Biochemist: A methionine at the very tip of the chain is the only loop residue in this otherwise mostly helical site. The target is a RelE/ParE family toxin from a type II toxin-antitoxin system in Bacillota.

Its sequence is: MKVILHNALGEINDILKFTNNEREKTDILELLLSLIKDTQGTLESSKIKKIKAVDVKIYEVIKGSLRVFYTSYDGDIYIVHICRKQKNKTELKDIKLAEKRAKEIHRI

The starting design, an 89-residue minibinder, is: MSKLEKLKEKAPELAQQFLELFDEYNNLDAVLPEPPKKKGKKKKEPKEKDFYFDSFLDALQKIASELLKIIKKIEKEEKKEKKKKKKKK

Predicted complex (target, then binder):
């Protein structure tokens, strides 16, 4: 099982460019580990939300100030969008972008 | 070099080590020949490969845990430095 960035986000080795400080660097790395661990069983983390998308399953995880959207396809996890948690509510703009990219991953 | 400065140098080194190892973990399947299709998702075979993934996961967890400890120490030392400056003129 792999954790892959959607092409629009770049390569996994460059994921720290989405962070602004040392704490966020730790948060994003711990998030990557959580995604790997979550696939060894059922979704175990209460911090993972299923987004009600029309045709594709999208999950949201919040770690510190970062909000990360991902989808699962063919046994791999694809991170489709990363944004900052500036409000308690997830914005529709972010959900639509995540959904568009998740549909590209699922080839629909 | 101060304790705080040493900690701030160590944190990016650990973060880079994590990402290098994570990229190796992600590429394990990419370096293998094309696997048998359609029935390869749950093949009972290379147990060596499963052990290899578990070893990478353990190493990643260790690095992440150490980085978190360092970040917490940095935050604690910065708080101490601010308190000392408040008491001195």
């Amino acid at each position: 099982m792999k954790v892959i960035l959607h092409n629009a986000l770049g390569e996994i080795n460059d994921i720290l460019k989405f962070t602004n400080n040392e704490r966020e660097k730790t948060d994003i790395l711990e998030l990557l580990l959580s995604l790997i661990k979550d696939t060894q069983g059922t979704l175990e983390s209460s911090k993972i939300k299923k987004i009600k998308a029309v045709d594709v399953k999208i999950y949201e995880v919040i770690k510190g100030s970062l909000r990360v959207f991902y989808t699962s396809y063919d046994g791999d996890i694809y991170i489709v969008h990363i944004c900052r948690k500036q409000k308690n509510k997830t914005e529709l703009k972010d959900i639509k972008l995540a959904e568009k990219r998740a549909k590209e991953i699922h080839r629909i | 070099m101060s304790k705080l400065e040493k900690l701030k140098e160590k944190a990016p080194e650990l973060a880079q080590q994590f990402l290098e190892l994570f990229d190796e973990y992600n590429n394990l399947d990419a370096v293998l020949p094309e696997p048998p299709k359609k029935k390869g998702k749950k093949k009972k075979e290379p147990k060596e490969k499963d052990f290899y993934f578990d070893s990478f996961l353990d190493a990643l967890q260790k690095i992440a845990s150490e980085l978190l400890k360092i970040i917490k120490k940095i935050e604690k030392e910065e708080k101490k430095e601010k308190k000392k400056k408040k008491k001195k003129k």

How do they fit together?

Structural biologist: Every structure and binding effect here is computed, and none is measured. The binder's first helix lays Phe18, Leu19 and Phe22 against a hydrophobic surface that includes target Ile12, Leu29, Leu32 and Ile36. Its second helix runs along the target from Glu22 to Lys37.

Biochemist: The starting design is the current lead, then. What affinity change is expected for Asp54→Thr, in the binder's second helix?

Structural biologist: None to speak of. Neither side chain keeps a steady contact with the target, so removing the charge probably matters little. Asp54 stays.

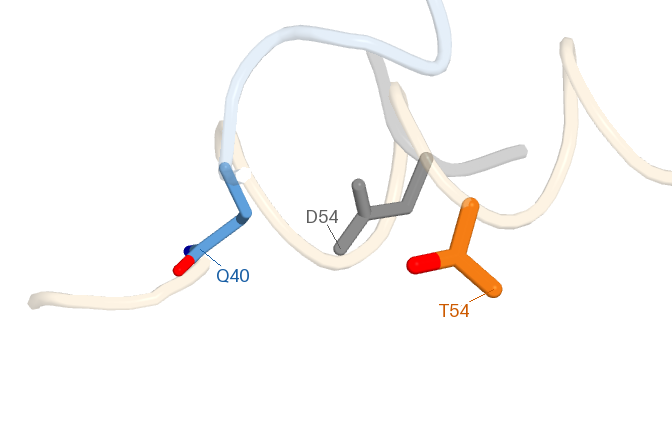
Asp54→Thr near target Gln40, with the old side chain in gray, the new one in orange and target residues in blue. These views use one predicted model apiece and draw its polar contacts as dashes; the description keeps to bonds found in a majority of the models.

Biochemist: If Ala30→Glu, in the first helix, were the only difference from the current lead, would predicted binding remain the same?

Structural biologist: Yes, roughly. Ala30 has no steady partner, while the glutamate forms a salt bridge with target Lys2. Exposed charges already interact well with water, which may explain why pairing them gains nothing. The edit is not kept.

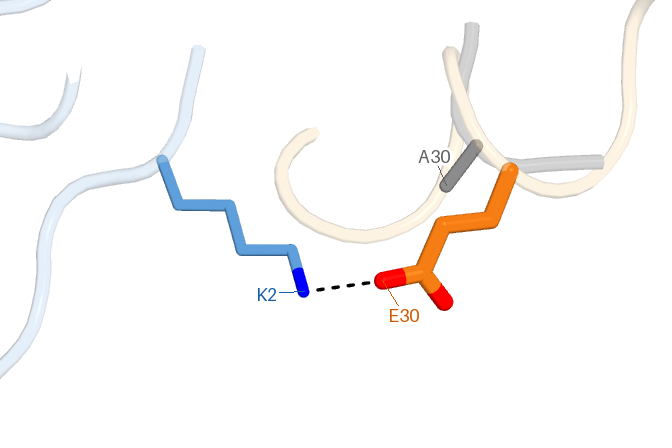
Ala30→Glu with target Lys2, the old binder laid onto the new pose.

Biochemist: Is Leu19→Gln a help, a hindrance or neither?

Structural biologist: A predicted hindrance. Leu19 nestles against target Asn13, Ile15, Leu16 and Leu29, and with glutamine the binder cannot be placed reliably. A polar amide probably suits that largely greasy patch poorly. Leu19 stays.

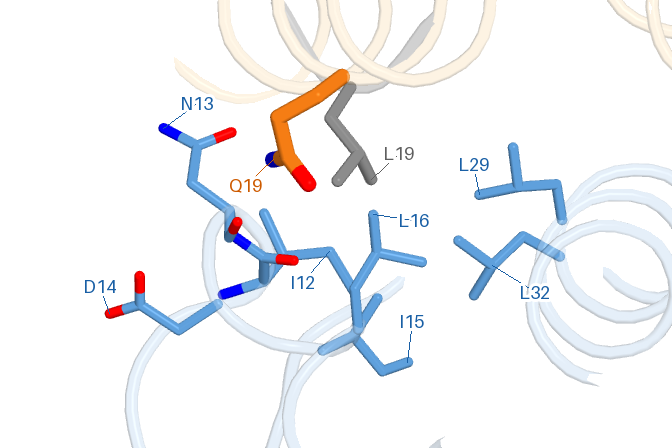
Leu19→Gln laid onto the earlier pose, among target residues including Asn13, Ile15, Leu16 and Leu29.

Biochemist: What is the expected effect of Leu19→Ala?

Structural biologist: A decrease in affinity, again with an uncertain binding mode, so it is dropped. Alanine is nonpolar but presumably too short to reach what leucine touches. Together, these trials suggest the position needs both bulk and hydrophobicity.

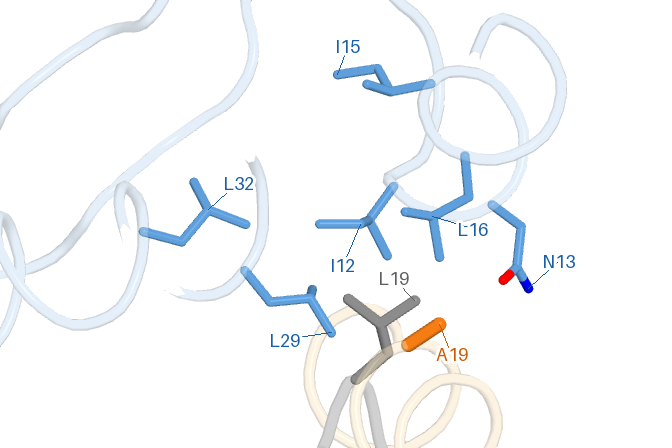
Leu19→Ala among target residues including Asn13, Ile15, Leu16 and Leu29.

Biochemist: With Phe18→Leu and Leu67→Ala together, would modelled binding hold steady?

Structural biologist: No, it would fall sharply. In the current lead, Phe18 rests on target Leu29 and Leu32, and Leu67 on target Thr26. The variant has no dependable pose. Shrinking a side chain on each helix probably removes too much packing, though I cannot divide the blame. Neither edit is kept.

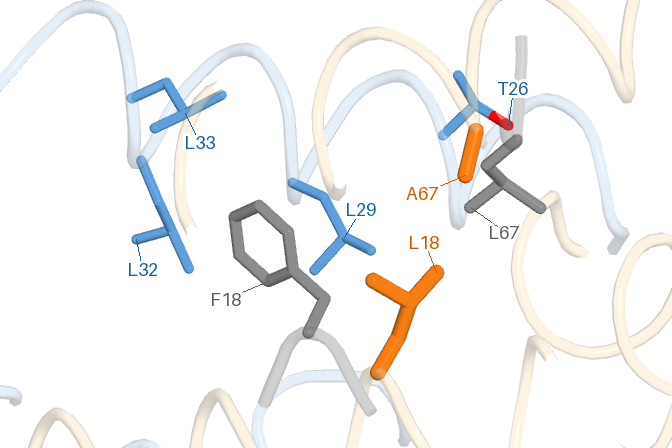
Phe18→Leu and Leu67→Ala laid onto the earlier pose, with target Thr26, Leu29, Leu32 and Leu33.

Biochemist: What is your verdict on Lys41→Glu, in the binder's loop?

Structural biologist: Neither help nor hindrance, by prediction. Neither residue engages the target steadily, so the charge reversal is probably too remote to matter. Binder Tyr25 loses its hydrogen bond to the backbone of target Met1, at no evident cost. Lys41 stays.

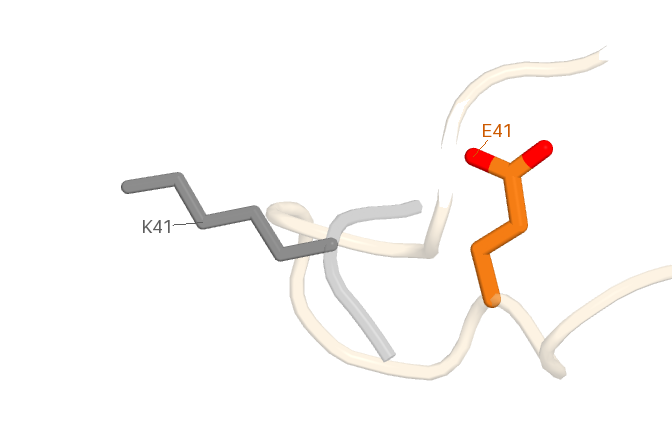
Lys41→Glu, the old binder laid onto the new pose, with no target residue close enough to draw.

Biochemist: How is affinity expected to change with Phe22→Trp plus Gln61→Arg?

Structural biologist: It drops steeply. Phe22 fits among target Val3, Ile12, Leu32 and Ile36, while Gln61 touches target Leu33 and hydrogen-bonds to Lys37. With both replaced, no convincing complex emerges. Tryptophan may overfill the pocket, and arginine may repel that lysine, but this trial cannot separate the effects. Both are discarded.

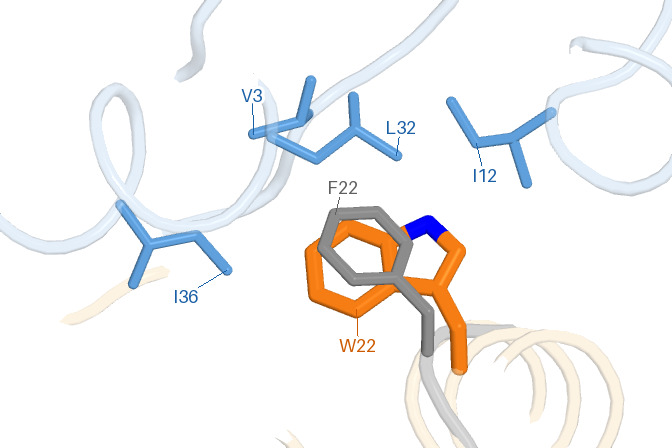
Phe22→Trp laid onto the earlier pose, with target Val3, Ile12, Leu32 and Ile36.

Biochemist: If only Leu68→Lys were changed, in the second helix, would predicted binding be the same?

Structural biologist: No, it would increase. Leu68 merely grazes target Arg23, Thr26 and Glu30, whereas lysine forms a salt bridge with Glu30. A charged tip seems to suit these polar surroundings better than leucine does. The hydrogen bond from binder Tyr25 to target Met1 disappears here too. This variant becomes the current lead.

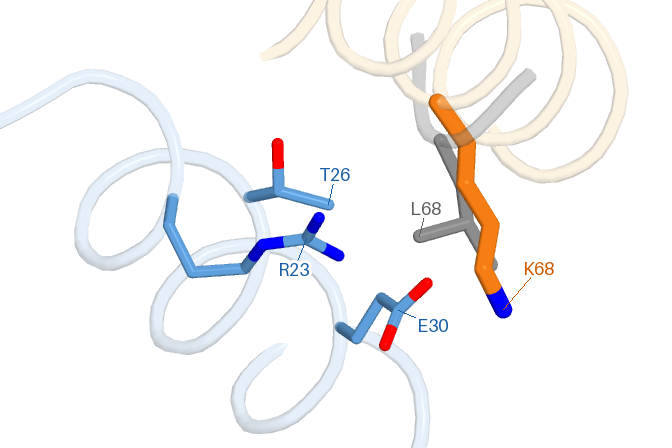
Leu68→Lys with target Arg23, Thr26 and Glu30.

Biochemist: Do Ala64→Leu and Ile71→Ala, on that same helix, help or hinder?

Structural biologist: They are predicted to help. Ala64 has no steady contact, but leucine reaches target Thr26, Leu29 and Glu30. Position 71 still touches target Glu22 as alanine, and binder Ile74 now meets that glutamate too. Leucine may fill a gap while alanine lets the helix settle, but neither edit is tested alone. Both join Lys68 in the current lead.

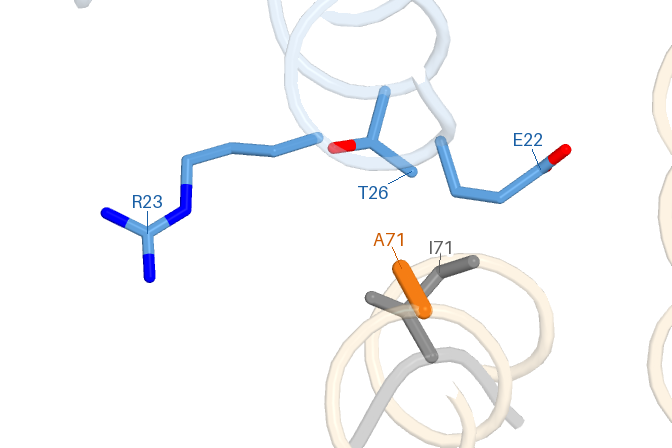
Ile71→Ala with target Glu22, Arg23 and Thr26.

Biochemist: What affinity change is expected from Tyr25→Trp, in the first helix?

Structural biologist: Hardly any. Tyrosine leans on target Ile36, while tryptophan only brushes Ile36 and Met1. Binder Leu57 gains contact with target Lys37, and binder Leu64 loses target Leu29. The larger ring seems to reshuffle the packing without improving it, so Tyr25 stays.

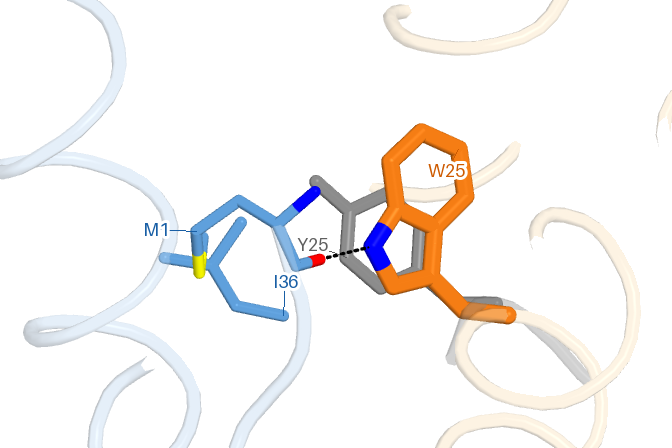
Tyr25→Trp with target Met1 and Ile36.

Biochemist: Would Leu60→Tyr, in the second helix, leave modelled binding unchanged?

Structural biologist: No, it would decrease. Leucine sits on target Leu33, and tyrosine spans both Leu33 and Ile36. Around it, binder Phe53 picks up target Ile36, binder Leu57 switches from Ile36 to Leu33, and binder Leu64 loses target Leu29. The ring may displace its neighbours from a better fit, so touching more need not help. Leu60 stays.

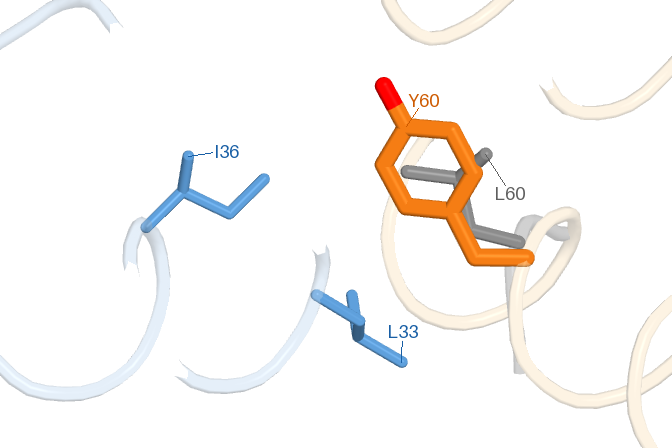
Leu60→Tyr with target Leu33 and Ile36.

Biochemist: And your verdict on Glu24→Gln with Leu60→Met?

Structural biologist: The prediction is essentially neutral. Position 24, in the first helix, has no steady target contact either way, and methionine keeps leucine's contact with target Leu33. A flexible chain of similar size apparently fits more easily than tyrosine. The current lead is unchanged.

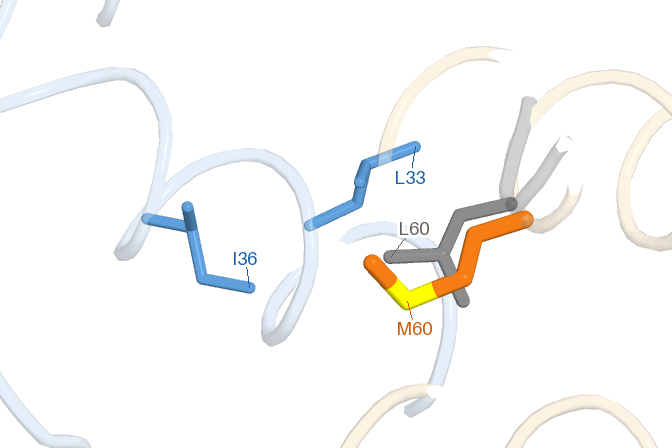
Leu60→Met with target Leu33 and Ile36.

Biochemist: What is the expected change for Gln61→Tyr?

Structural biologist: Nothing appreciable. In the current lead's model, Gln61 simply touches target Leu33. Tyrosine preserves that and both lies against and hydrogen-bonds to target Lys37, but binder Leu64 loses target Leu29. The gain and loss may cancel, and Gln61 stays.

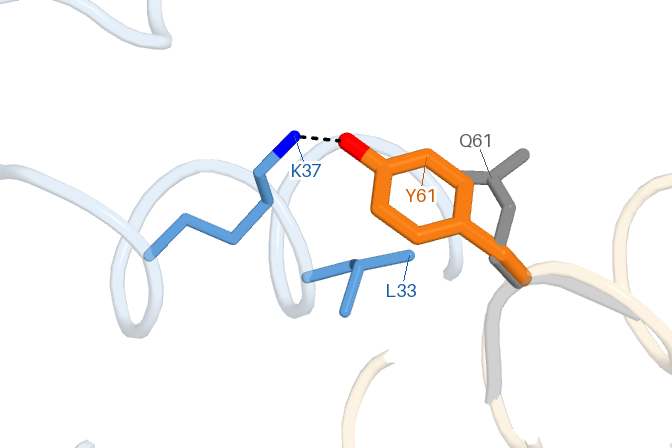
Gln61→Tyr with target Leu33 and Lys37.

Biochemist: If Leu19→Phe were the sole difference, would predicted binding stay level?

Structural biologist: Yes, about level. Phenylalanine retains leucine's partners and adds target Ile12 and Leu32, while binder Asp23 loses its touch on Ile12. With glutamine and alanine in mind, I infer that this patch needs a sizeable hydrophobic group, but gains little beyond leucine. Leu19 stays.

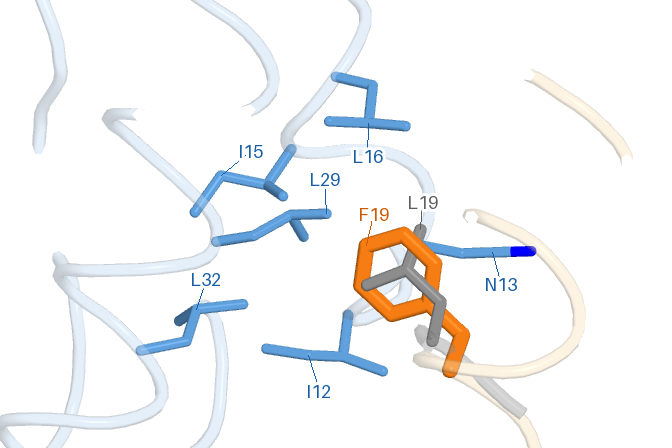
Leu19→Phe with target Ile12, Asn13, Ile15, Leu16, Leu29 and Leu32.

Biochemist: Is Ala11→His, early in the first helix, a help, a hindrance or neither?

Structural biologist: A predicted help. Alanine makes only glancing contact with target Glu22 in the current lead. Histidine lies against that residue and hydrogen-bonds both to its backbone and to target Thr26. Its ring can donate and accept hydrogen bonds, which plausibly suits this polar edge. His11 enters the current lead.

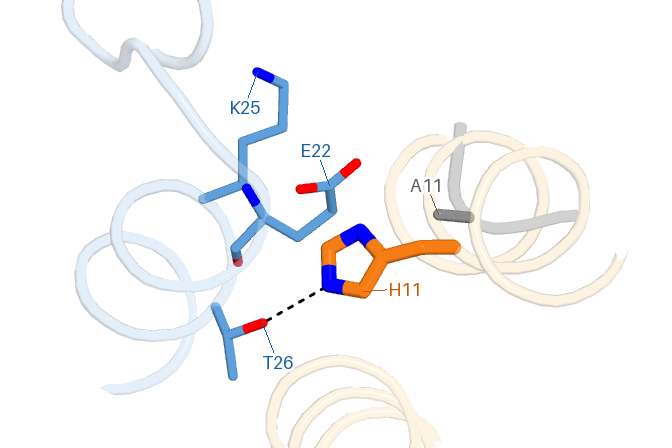
Ala11→His with target Glu22, Lys25 and Thr26.

Biochemist: What affinity change is expected for Glu24→Gln with Lys72→Asp?

Structural biologist: Little or none. Position 24 again finds no steady partner. Lys72, in the second helix, has none either, but aspartate forms a salt bridge with target Arg23, which binder Ala71 and Glu75 now also pack against. Glu75 already pairs with that arginine, so another acid may be redundant. Neither edit is kept.

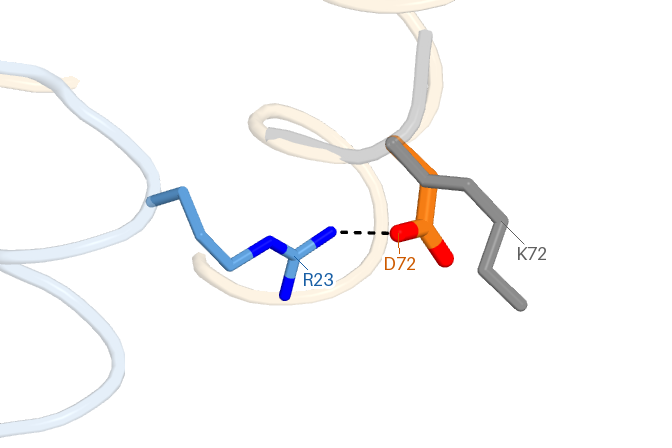
Lys72→Asp with target Arg23.

Biochemist: With Tyr25→Trp and Leu60→Met combined, would modelled binding remain the same?

Structural biologist: No, it would fall greatly. The binder shifts: Trp25 loses tyrosine's hold on target Ile36, and Met60 leaves target Leu33 and only skims Ile36. Binder Leu19 comes away from target Asn13 and Leu16, and binder Phe22 from target Ile12. Each edit looked harmless in a separate trial, before His11 was present. Perhaps the packing around target Ile36 absorbs one change but not both. They are discarded.

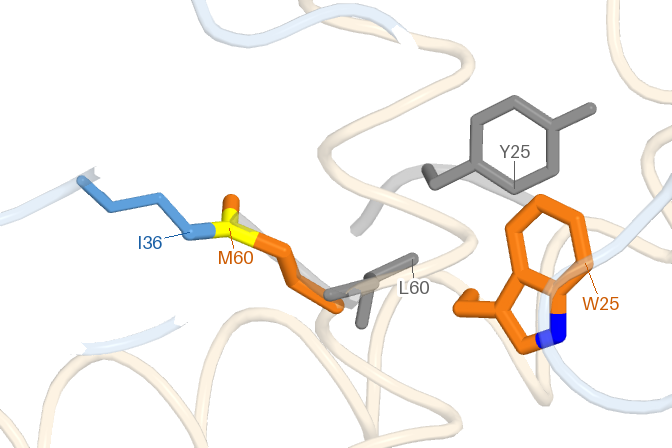
Tyr25→Trp and Leu60→Met with target Ile36, the old binder laid onto the new pose.

Biochemist: Which design comes out best overall?

Structural biologist: The one carrying Ala11→His, Ala64→Leu, Leu68→Lys and Ile71→Ala. It is predicted to bind far better than the start, with a confidently modelled interface.

Its sequence is: MSKLEKLKEKHPELAQQFLELFDEYNNLDAVLPEPPKKKGKKKKEPKEKDFYFDSFLDALQKILSELKKIAKKIEKEEKKEKKKKKKKK

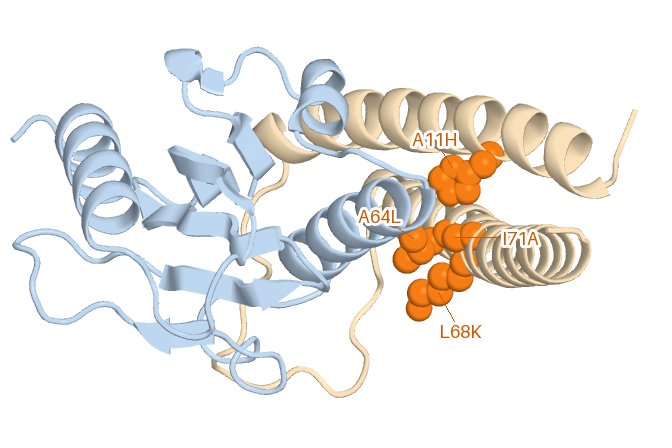
The final complex, with the target in pale blue, the binder in pale orange and side chains that differ from the start as orange spheres.

Biochemist: So what does this target want from a binder?

Structural biologist: The predictions favor a snug hydrophobic centre. Binder position 19 needs leucine or phenylalanine against target Ile15, Leu16 and Leu29, and position 60 suits leucine on target Leu33. Phe18, Phe22 and Leu67 look worth preserving in the binder, though each is changed only within a pair. Leu64, together with a small Ala71, appears to improve the second helix's fit.

At the polar edge, they favor binder His11 hydrogen-bonding to target Glu22 and Thr26, and binder Lys68 pairing with target Glu30. Extra salt bridges to target Lys2 or Arg23 bring no clear predicted gain, nor do edits away from the interface.

They disfavor a small or polar residue at binder position 19, tyrosine at 60, and the pairs Leu18 with Ala67, Trp22 with Arg61, and Trp25 with Met60. That last pair warns against assuming that edits tolerated separately will be tolerated together.